# A minibinder on the strands and loops of a DUF3168 protein

The surface covered by this binder is a stretch of strands bordered by loops, with exposed hydrophobic side chains among several acidic ones. It belongs to a DUF3168 domain-containing protein from Stappiaceae, and the binder is a 91-residue miniprotein. All structures here are computed, and every verdict on binding is a prediction drawn from the modeled interface, not a measurement.

Target sequence: MSAEAEFQKLLVDTIKGNAGVMAIAAGCYDRPPKDPFKGKSAYVTLGSFEQLEDDADCISGFEFTQTLNVWSKAVGGVECKNLASLLRKLLHRADLSLTTDALVQLTVERVVTGKARDGITHQSVMTLSGQIEEVV

Starting binder: DEEDDEMLEKTIEKAEKVFKKYGMGKIIVPYEGKEYVFTQENVIEQFFKYSSSVVKLFIKAFAIKYKASLPVVKLLFLLNEYVKKWKKKNQ

Backbone model:
């Protein structure tokens, strides 16, 4: 399994393993199902993953960004903000481990909350930043 | 910022304990036609002195020689990243 794929699994498992997050969110999806809310009012999706070249450090690993999207159809924006806040507390500088490679750090760089394209659904876009180094 | 400086100091302290625990001997890192020397007495100074690439090669050599666990290797890479941040801020 690639480091990228293992990181995605680790991220999803970490989010789904948090009781506070899962009390609000219906799920954490790579590809959301047709009814992602499943009778709740919020859910989380993975956004884009970007691997960054490090021109000065070409030896052992890579830096990356990973976007998360928080969606809420609650009347106000408070649910979306609260869920994003829980995710930030869970993930910012979290001490998470891959099996082979070193996940050196993971940070929440930015959270932007607004409306989805439909003008009704609330959306928080969370940008995670991290670094993976090859041990061997 | 103040949090980054505090984290750098805490990470240095942890790394010093690691190098002492293993009784680190001399490690020589060849890179781009030069040899870079790491010793237990000045390894932290050398993280600041040598380039990030040289330090990463050192970390890999250390991990192989002493069969360092993944948490130890992660700590040393983290130290290098905090040193990199410090260098950029103080440039």
């Amino acid at each position: 399994m690639s480091a990228e794929a293992e990181f995605q699994k680790l991220l999803v498992d970490t989010i789904k393993g948090n009781a506070g997050v899962m009390a609000i969110a219906a799920g954490c999806y790579d590809r959301p199902p047709k009814d992602p809310f499943k009778g709740k009012s919020a859910y989380v999706t993975l956004g884009s993953f970007e691997q960054l070249e490090d021109d000065a450090d070409c030896i052992s690993g890579f830096e990356f960004t990973q976007t998360l999207n928080v969606w809420s159809k609650a009347v106000g924006g408070v649910e979306c903000k609260n869920l994003a806040s829980l995710l930030r507390k869970l993930l910012h500088r979290a001490d998470l481990s891959l099996t082979t490679d070193a996940l050196v750090q993971l940070t929440v760089e930015r959270v932007v909350t607004g409306k989805a394209r439909d003008g009704i659904t609330h959306q928080s876009v969370m940008t995670l930043s991290g670094q993976i180094e090859e041990v061997v | 910022d103040e949090e980054d400086d505090e984290m750098l100091e805490k990470t240095i302290e942890k790394a010093e304990k690691v190098f002492k625990k293993y009784g680190m001997g001399k490690i020589i890192v060849p890179y781009e036609g030069k040899e870079y020397v790491f010793t237990q007495e000045n390894v932290i100074e050398q993280f600041f002195k040598y380039s990030s690439s040289v330090v990463k090669l050192f970390i890999k050599a250390f991990a192989i020689k002493y069969k360092a666990s993944l948490p130890v290797v992660k700590l040393l890479f983290l130290l290098n990243e905090y040193v990199k941040k410090w260098k950029k801020k103080n440039q």

Binder helix 4 lies across the target's Val104, Gln105 and Glu133. Helix 3 meets the target loop carrying Asp57 and Ile59, and helix 1 reaches the target's Arg93. Replacements are always in the binder, and each design is compared with the parent, the best sequence up to that point.

## The rim of the interface

The first design is Leu70→Lys, at a helix 4 leucine that rests against the target's Thr100 and Ala102. It is expected to make little difference, and the parent stays. The lysine hydrogen-bonds to the target backbone at Leu98, Thr99 and Asp101, so polar contacts seem to replace nonpolar ones at about equal value.

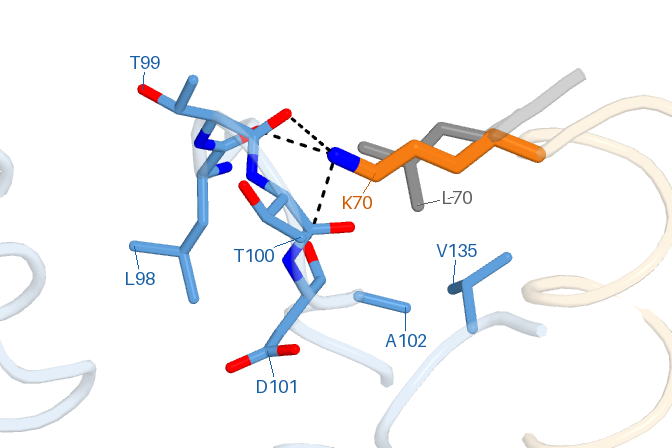
Leu70→Lys beside target residues Leu98 to Ala102 and Val135, with the old side chain gray, the new one orange and the target blue. Dashes in these pictures mark polar contacts in a single prediction; the discussion ignores those that don't recur across predictions.

Next comes Glu3→Tyr/Ser53→Leu/Lys56→Asn. Glu3 forms a salt bridge with the target's Arg93, Ser53 hydrogen-bonds to its Ala56 and Asp57 and touches Ile59, and Lys56 pairs with its Asp57 and Glu133. The combination is expected to hurt greatly. No reliable binding pose emerges. Removing charged partners at separate sites is a plausible cause, though the replacements cannot be judged individually.

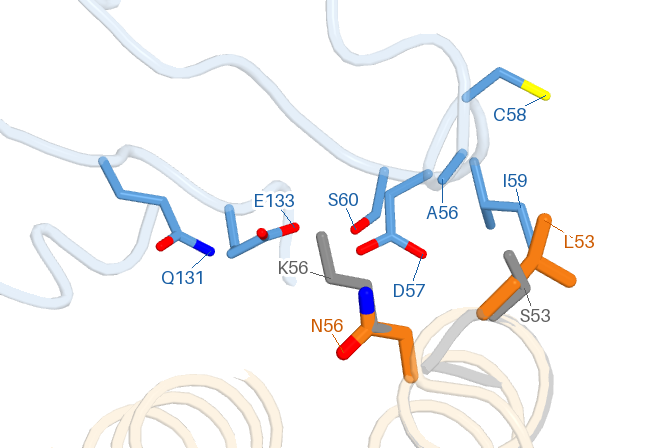
Lys56→Asn and Ser53→Leu, overlaid on the parent's pose, near target Ala56 to Ser60 and Glu133.

## The strand face and the Arg93 loop

In Pro30→Glu/Glu81→Tyr, the proline sits in strand 1 with no lasting target contact. Glu81, in helix 4, hydrogen-bonds to the target's Gln131 while lying near its Asp57, Glu63 and Glu133. This pair is expected to help greatly and becomes the parent.

Tyr81 lies against the target's Gln105, while Glu30 stays out of contact. Elsewhere, binder Met7 now meets target Arg93, and binder Tyr31 meets target Ile59. Taking a negative charge out of an acidic neighborhood is the likeliest explanation, but an indirect contribution from Glu30 cannot be excluded.

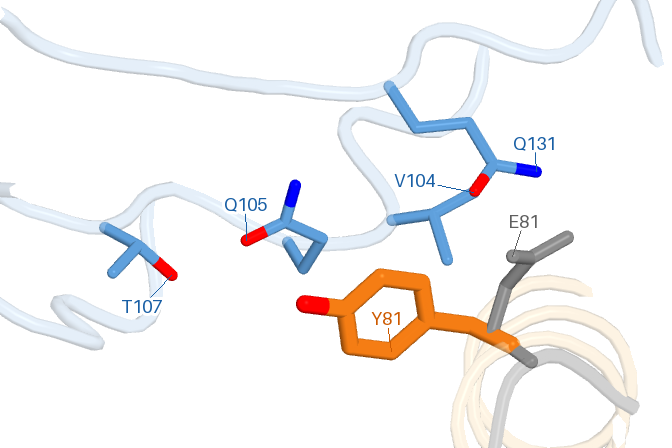
Glu81→Tyr with target Val104, Gln105, Thr107 and Gln131.

Met7→Trp enlarges the helix 1 residue that now leans on the target's Arg93. The expected effect is negligible, so methionine is kept. Tryptophan touches the same arginine and finds no further partner, which suggests that extra bulk buys little here.

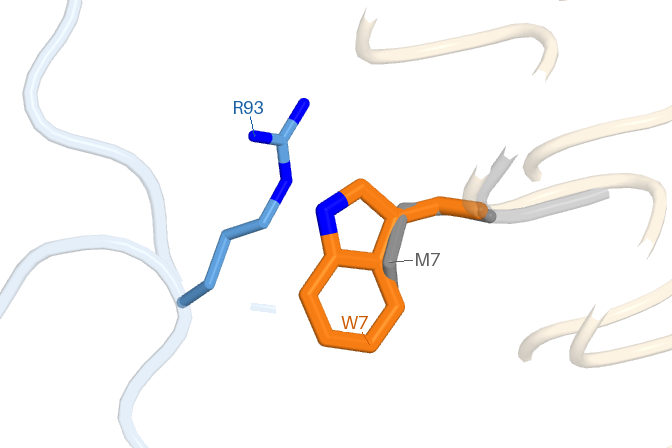
Met7→Trp next to target Arg93.

## The Asp57 loop

Tyr31→Asn/Lys56→Leu/Lys84→Arg changes the tyrosine on the target's Ile59 and two lysines. Lys56 bridges to target Asp57 and Glu133, and Lys84 to target Asp54, Asp57 and Glu63. Together they are expected to hurt badly, and the parent is retained. Asn31 leaves the interface, Leu56 touches only Ile59, and Arg84 keeps only the Glu63 bridge. The acidic patch loses much of its charge pairing, which probably accounts for part of the drop.

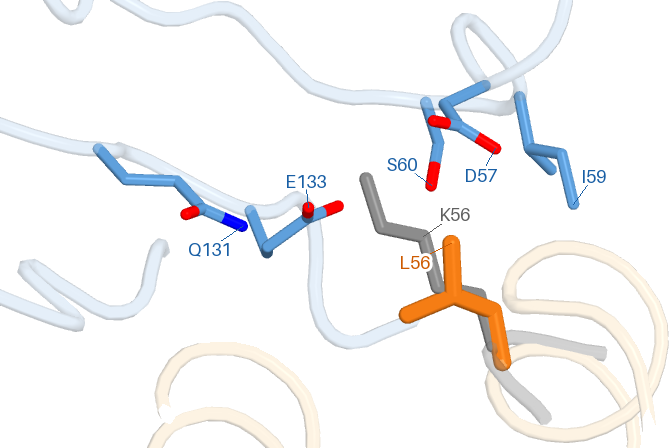
Lys56→Leu among target Asp57, Ile59, Ser60 and Glu133.

Ser53→Trp replaces a small helix 3 residue that hydrogen-bonds to the backbone of target Ala56 and touches Ile59. On its own, it is expected to hurt severely. The tryptophan only grazes target Asp57, and the binder's Tyr31, Ser52 and Lys56 each lose a contact with this loop. A broad, rigid ring apparently disturbs the way the loop sits against the helix.

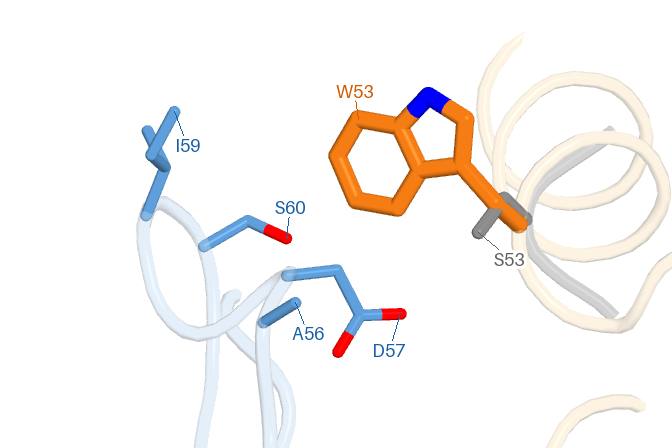
Ser53→Trp beside target Ala56, Asp57, Ile59 and Ser60.

## Helix 4 and its neighbors

Glu3→Ser/Leu78→Val/Tyr81→Met alters the partners of the target's Arg93, Val104 and Gln105, respectively. The set is expected to hurt, and the parent stands. Val78 still touches Val104, and Met81 reaches both Val104 and Gln105. Ser3 makes no stable contact, however, and binder Met7 also leaves Arg93. New hydrogen bonds from binder Glu2, Tyr82 and Lys85 seem not to compensate for the lost salt bridges, which include that of binder Lys84 with target Glu63.

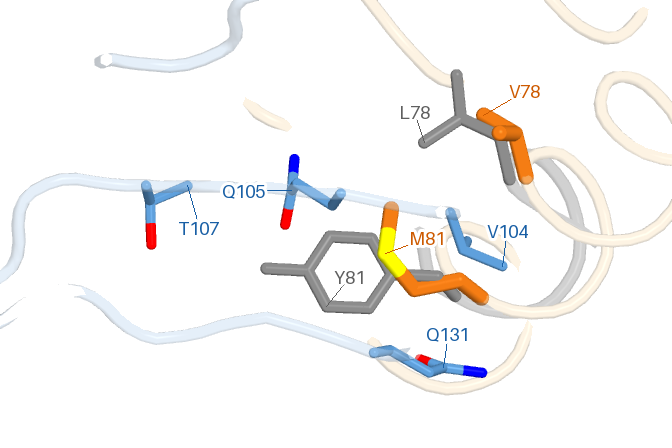
Tyr81→Met and Leu78→Val over target Val104, Gln105, Thr107 and Gln131.

Tyr31→Ile/Leu70→Ile/Leu78→Asn involves three nonpolar contacts: Tyr31 with target Ile59, Leu70 with target Ala102 and Val135, and Leu78 with target Val104. The result is expected to hurt heavily. The binder has no dependable pose, so its new contacts are unknown. A polar asparagine facing a valine is one suspect, but it is not tested alone.

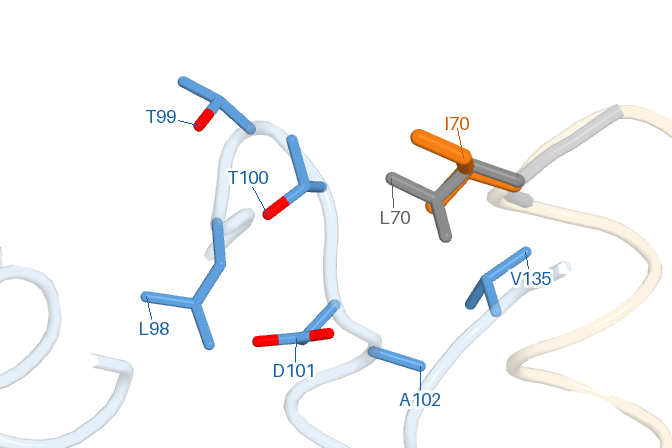
Leu70→Ile near target Leu98 to Ala102 and Val135.

Ser53→Lys/Leu70→Lys/Phe77→Tyr revisits the serine by target Ala56 and Ile59 and the leucine by target Ala102 and Val135. It also changes the phenylalanine lying on target Val104 and Glu133. This design is expected to help, and all three replacements pass into the new parent.

Lys70 hydrogen-bonds to the target backbone at Leu98, Thr99 and Asp101 while still touching Val135. Tyr77 keeps the phenylalanine's partners, and Lys53 just brushes Ile59. More positive charge near an acidic surface may contribute, but the source of the gain is unresolved: Leu70→Lys alone was neutral in the starting binder, and some contacts with the Asp57 loop disappear here.

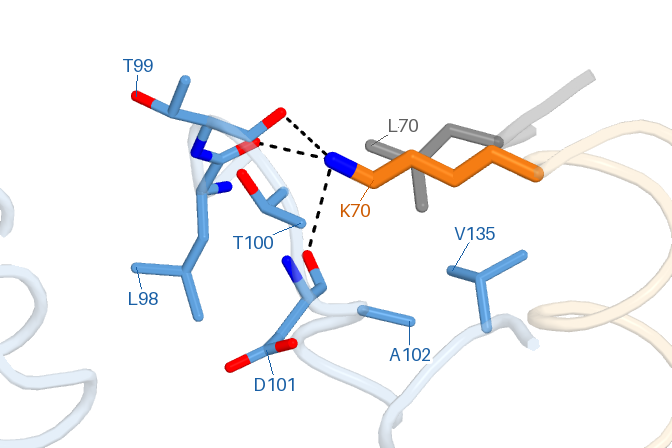
Leu70→Lys with target Leu98, Thr99, Asp101 and Val135.

## The loop from Asp95 to Ala102

Glu3→Gln/Lys56→Val/Lys74→Met neutralizes the residues that pair with target Arg93, Glu133 and Asp95, respectively. Lys74, in helix 4, also hydrogen-bonds to the target backbone at Leu96 and Leu103 and lies along Ala102 and Val104. The replacements are expected to hurt greatly. The model cannot place this binder with confidence, consistent with an interface that relies on those charge pairs collectively.

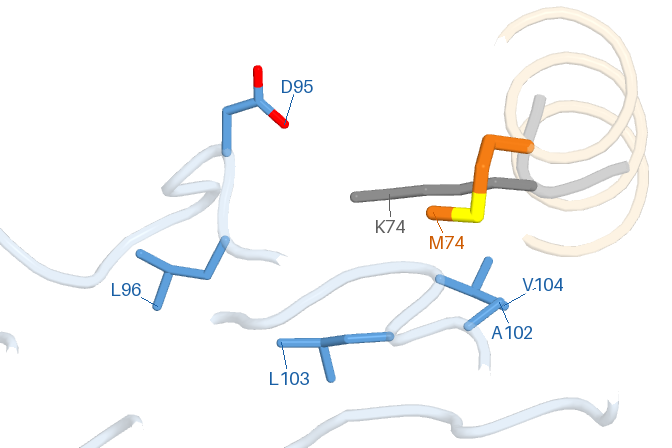
Lys74→Met beside target Asp95, Leu96 and Ala102 to Val104.

Thr39→Arg/Gln46→Leu/Lys70→Pro changes a loop residue and a helix 2 residue, neither in regular contact with the target, along with the lysine that bonds to the target's Leu98, Thr99 and Asp101. It is expected to hurt and is not adopted. Arg39 and Leu46 remain out of contact, and Pro70 touches only target Val135. Proline cannot donate the lysine's hydrogen bonds and may also alter the helix, although the distant replacements could matter too.

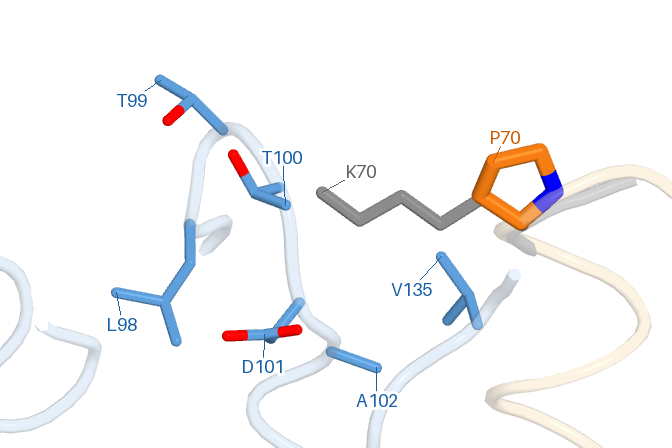
Lys70→Pro facing target Leu98 to Ala102 and Val135.

Lys70→Arg/Lys74→Ile replaces both lysines that bond to the target backbone here, including the partner of target Asp95. A large loss is the prediction: this pair is expected to hurt badly. Arg70 still bonds to the loop, at Leu98, Thr100 and Asp101, whereas Ile74 retains only a contact with Ala102. That points toward position 74, where a short, branched hydrocarbon supplies neither the reach nor the charge of lysine, without proving it responsible.

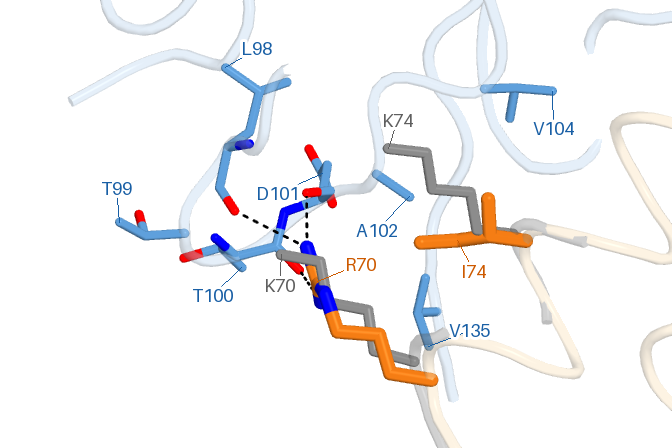
Lys70→Arg and Lys74→Ile with target Leu98 to Ala102, Val104 and Val135.

## Around Val104

Leu78→Phe puts a ring in place of the leucine resting on the target's Val104. This single replacement is expected to hurt severely. Phe78 touches both Val104 and Gln105, and helix 3 even gains contacts with the target, so the contacts do not explain the result. The ring may simply fit this spot less well than leucine.

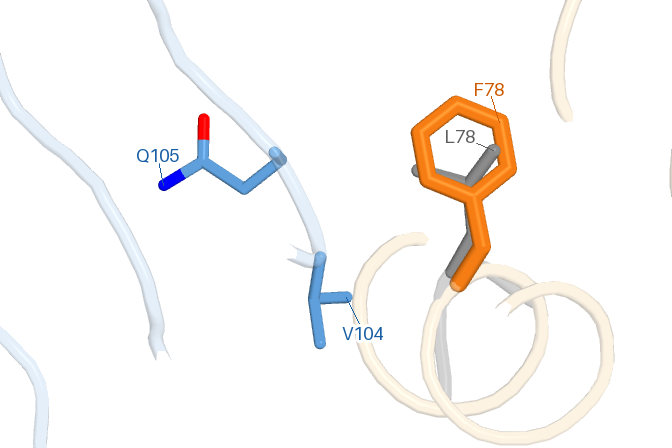
Leu78→Phe against target Val104 and Gln105.

Lys56→Met/Leu57→Trp/Leu78→Trp changes the lysine paired with target Glu133, the leucine touching target Cys58, and the leucine on target Val104. These are expected to hurt greatly, leaving the parent unchanged. No trustworthy pose is found. Trouble from a still larger ring at 78 would agree with the phenylalanine result, but a salt bridge is also removed and helix 3 gains bulk.

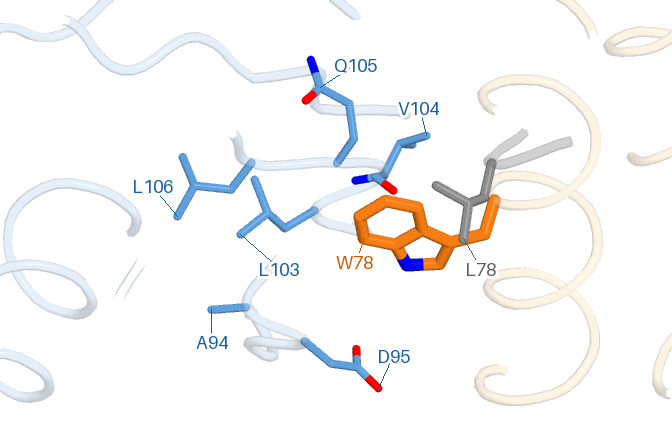
Leu78→Trp near target Ala94, Asp95 and Leu103 to Leu106.

Tyr77→His shrinks the ring that lies on the target's Val104 and Glu133. It is expected to help, and it becomes the parent. Histidine keeps both partners, and binder Ile64 now reaches target Val136. The contacts at 77 do not reveal why it is favored, though a compact polar ring may suit a site shared by a valine and a carboxylate.

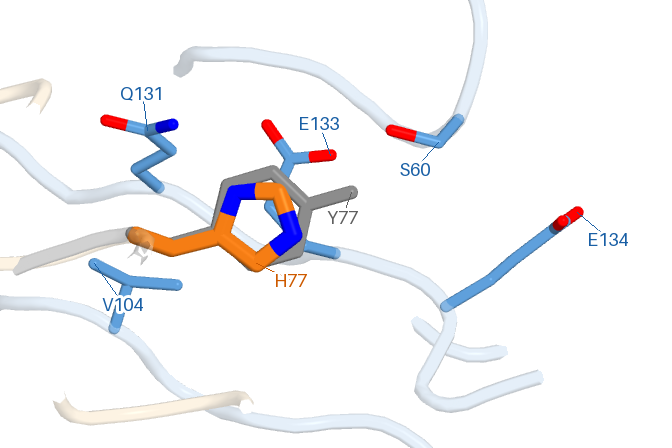
Tyr77→His with target Ser60, Val104, Gln131 and Glu133.

## The acidic patch at Asp57 and Glu133

Lys56→Ser/Lys84→Arg returns to two lysines. Lys56 bridges to target Glu133 and bonds to the backbone of target Asp57, while Lys84 bridges to target Asp57 and Glu63. The pair is expected to hurt and is set aside. Ser56 has only a glancing contact with target Ile59. Arg84 keeps Glu63 and adds a hydrogen bond to target Gln131, but loses Asp57. Weaker charge pairing is again the likely cost.

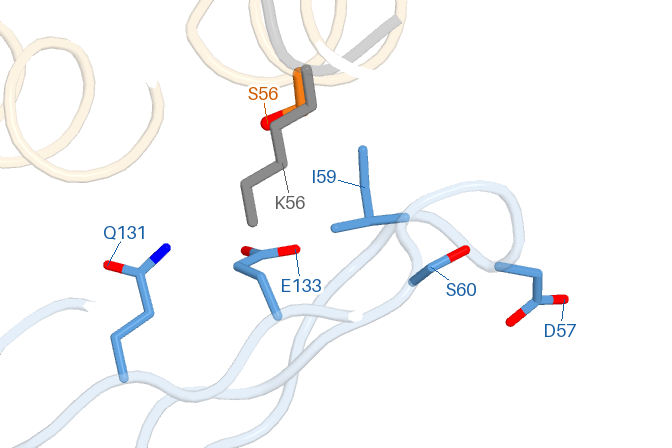
Lys56→Ser near target Asp57, Ile59, Ser60 and Glu133.

Lys53→Arg/Lys56→Glu changes the lysine lying on target Ala56 and Ile59 and reverses the charge facing target Glu133. This design is expected to hurt, so the parent is kept. Arg53 preserves its contacts and adds a hydrogen bond to the Ala56 backbone. Glu56 touches target Cys58 and bonds to the Ile59 backbone, but it sits close to Glu133, and repulsion in place of a salt bridge probably outweighs those gains.

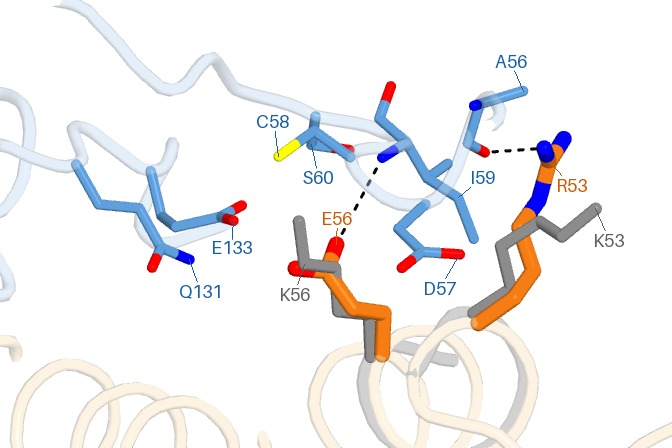
Lys56→Glu and Lys53→Arg with target Ala56 to Ser60 and Glu133.

## What this surface asks of a binder

The best design overall carries Pro30→Glu/Ser53→Lys/Leu70→Lys/Glu81→Tyr/Phe77→His, with position 77 changed by way of tyrosine. It is predicted to bind far better than the starting binder, and its interface is modeled with confidence.

Final binder: DEEDDEMLEKTIEKAEKVFKKYGMGKIIVEYEGKEYVFTQENVIEQFFKYSSKVVKLFIKAFAIKYKASKPVVKLLHLLNYYVKKWKKKNQ

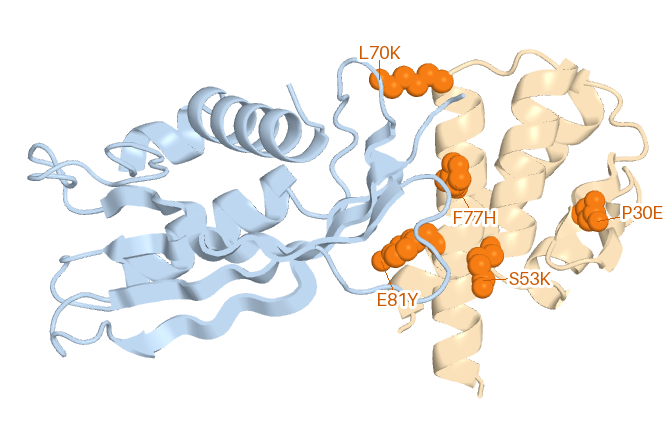
The whole final complex, with the target pale blue, the binder pale orange and the side chains that differ from the start as orange spheres.

The predictions favor a closely fitted center on helix 4, with leucine at 78 and histidine at 77 over the target's Val104, and an uncharged tyrosine at 81 against its Gln105. Around that center they favor complementary charges: binder Lys56 for target Glu133, Lys74 for target Asp95, Lys84 for target Asp57 and Glu63, and Glu3 for target Arg93. Every design that gives up Lys56, Lys74, Lys84 or Glu3 is predicted to bind less well, although each includes other replacements.

The rim appears more tolerant. Binder position 70 accepts leucine for nonpolar contact or lysine for backbone hydrogen bonds, and position 7 accepts methionine or tryptophan. Serine and lysine both serve at 53. The clearest things to avoid, each tested alone, are tryptophan at 53 and phenylalanine at 78. With less certainty, the predictions also argue against proline at 70 and against acidic side chains at 56 or 81, where they face the target's own negative charges.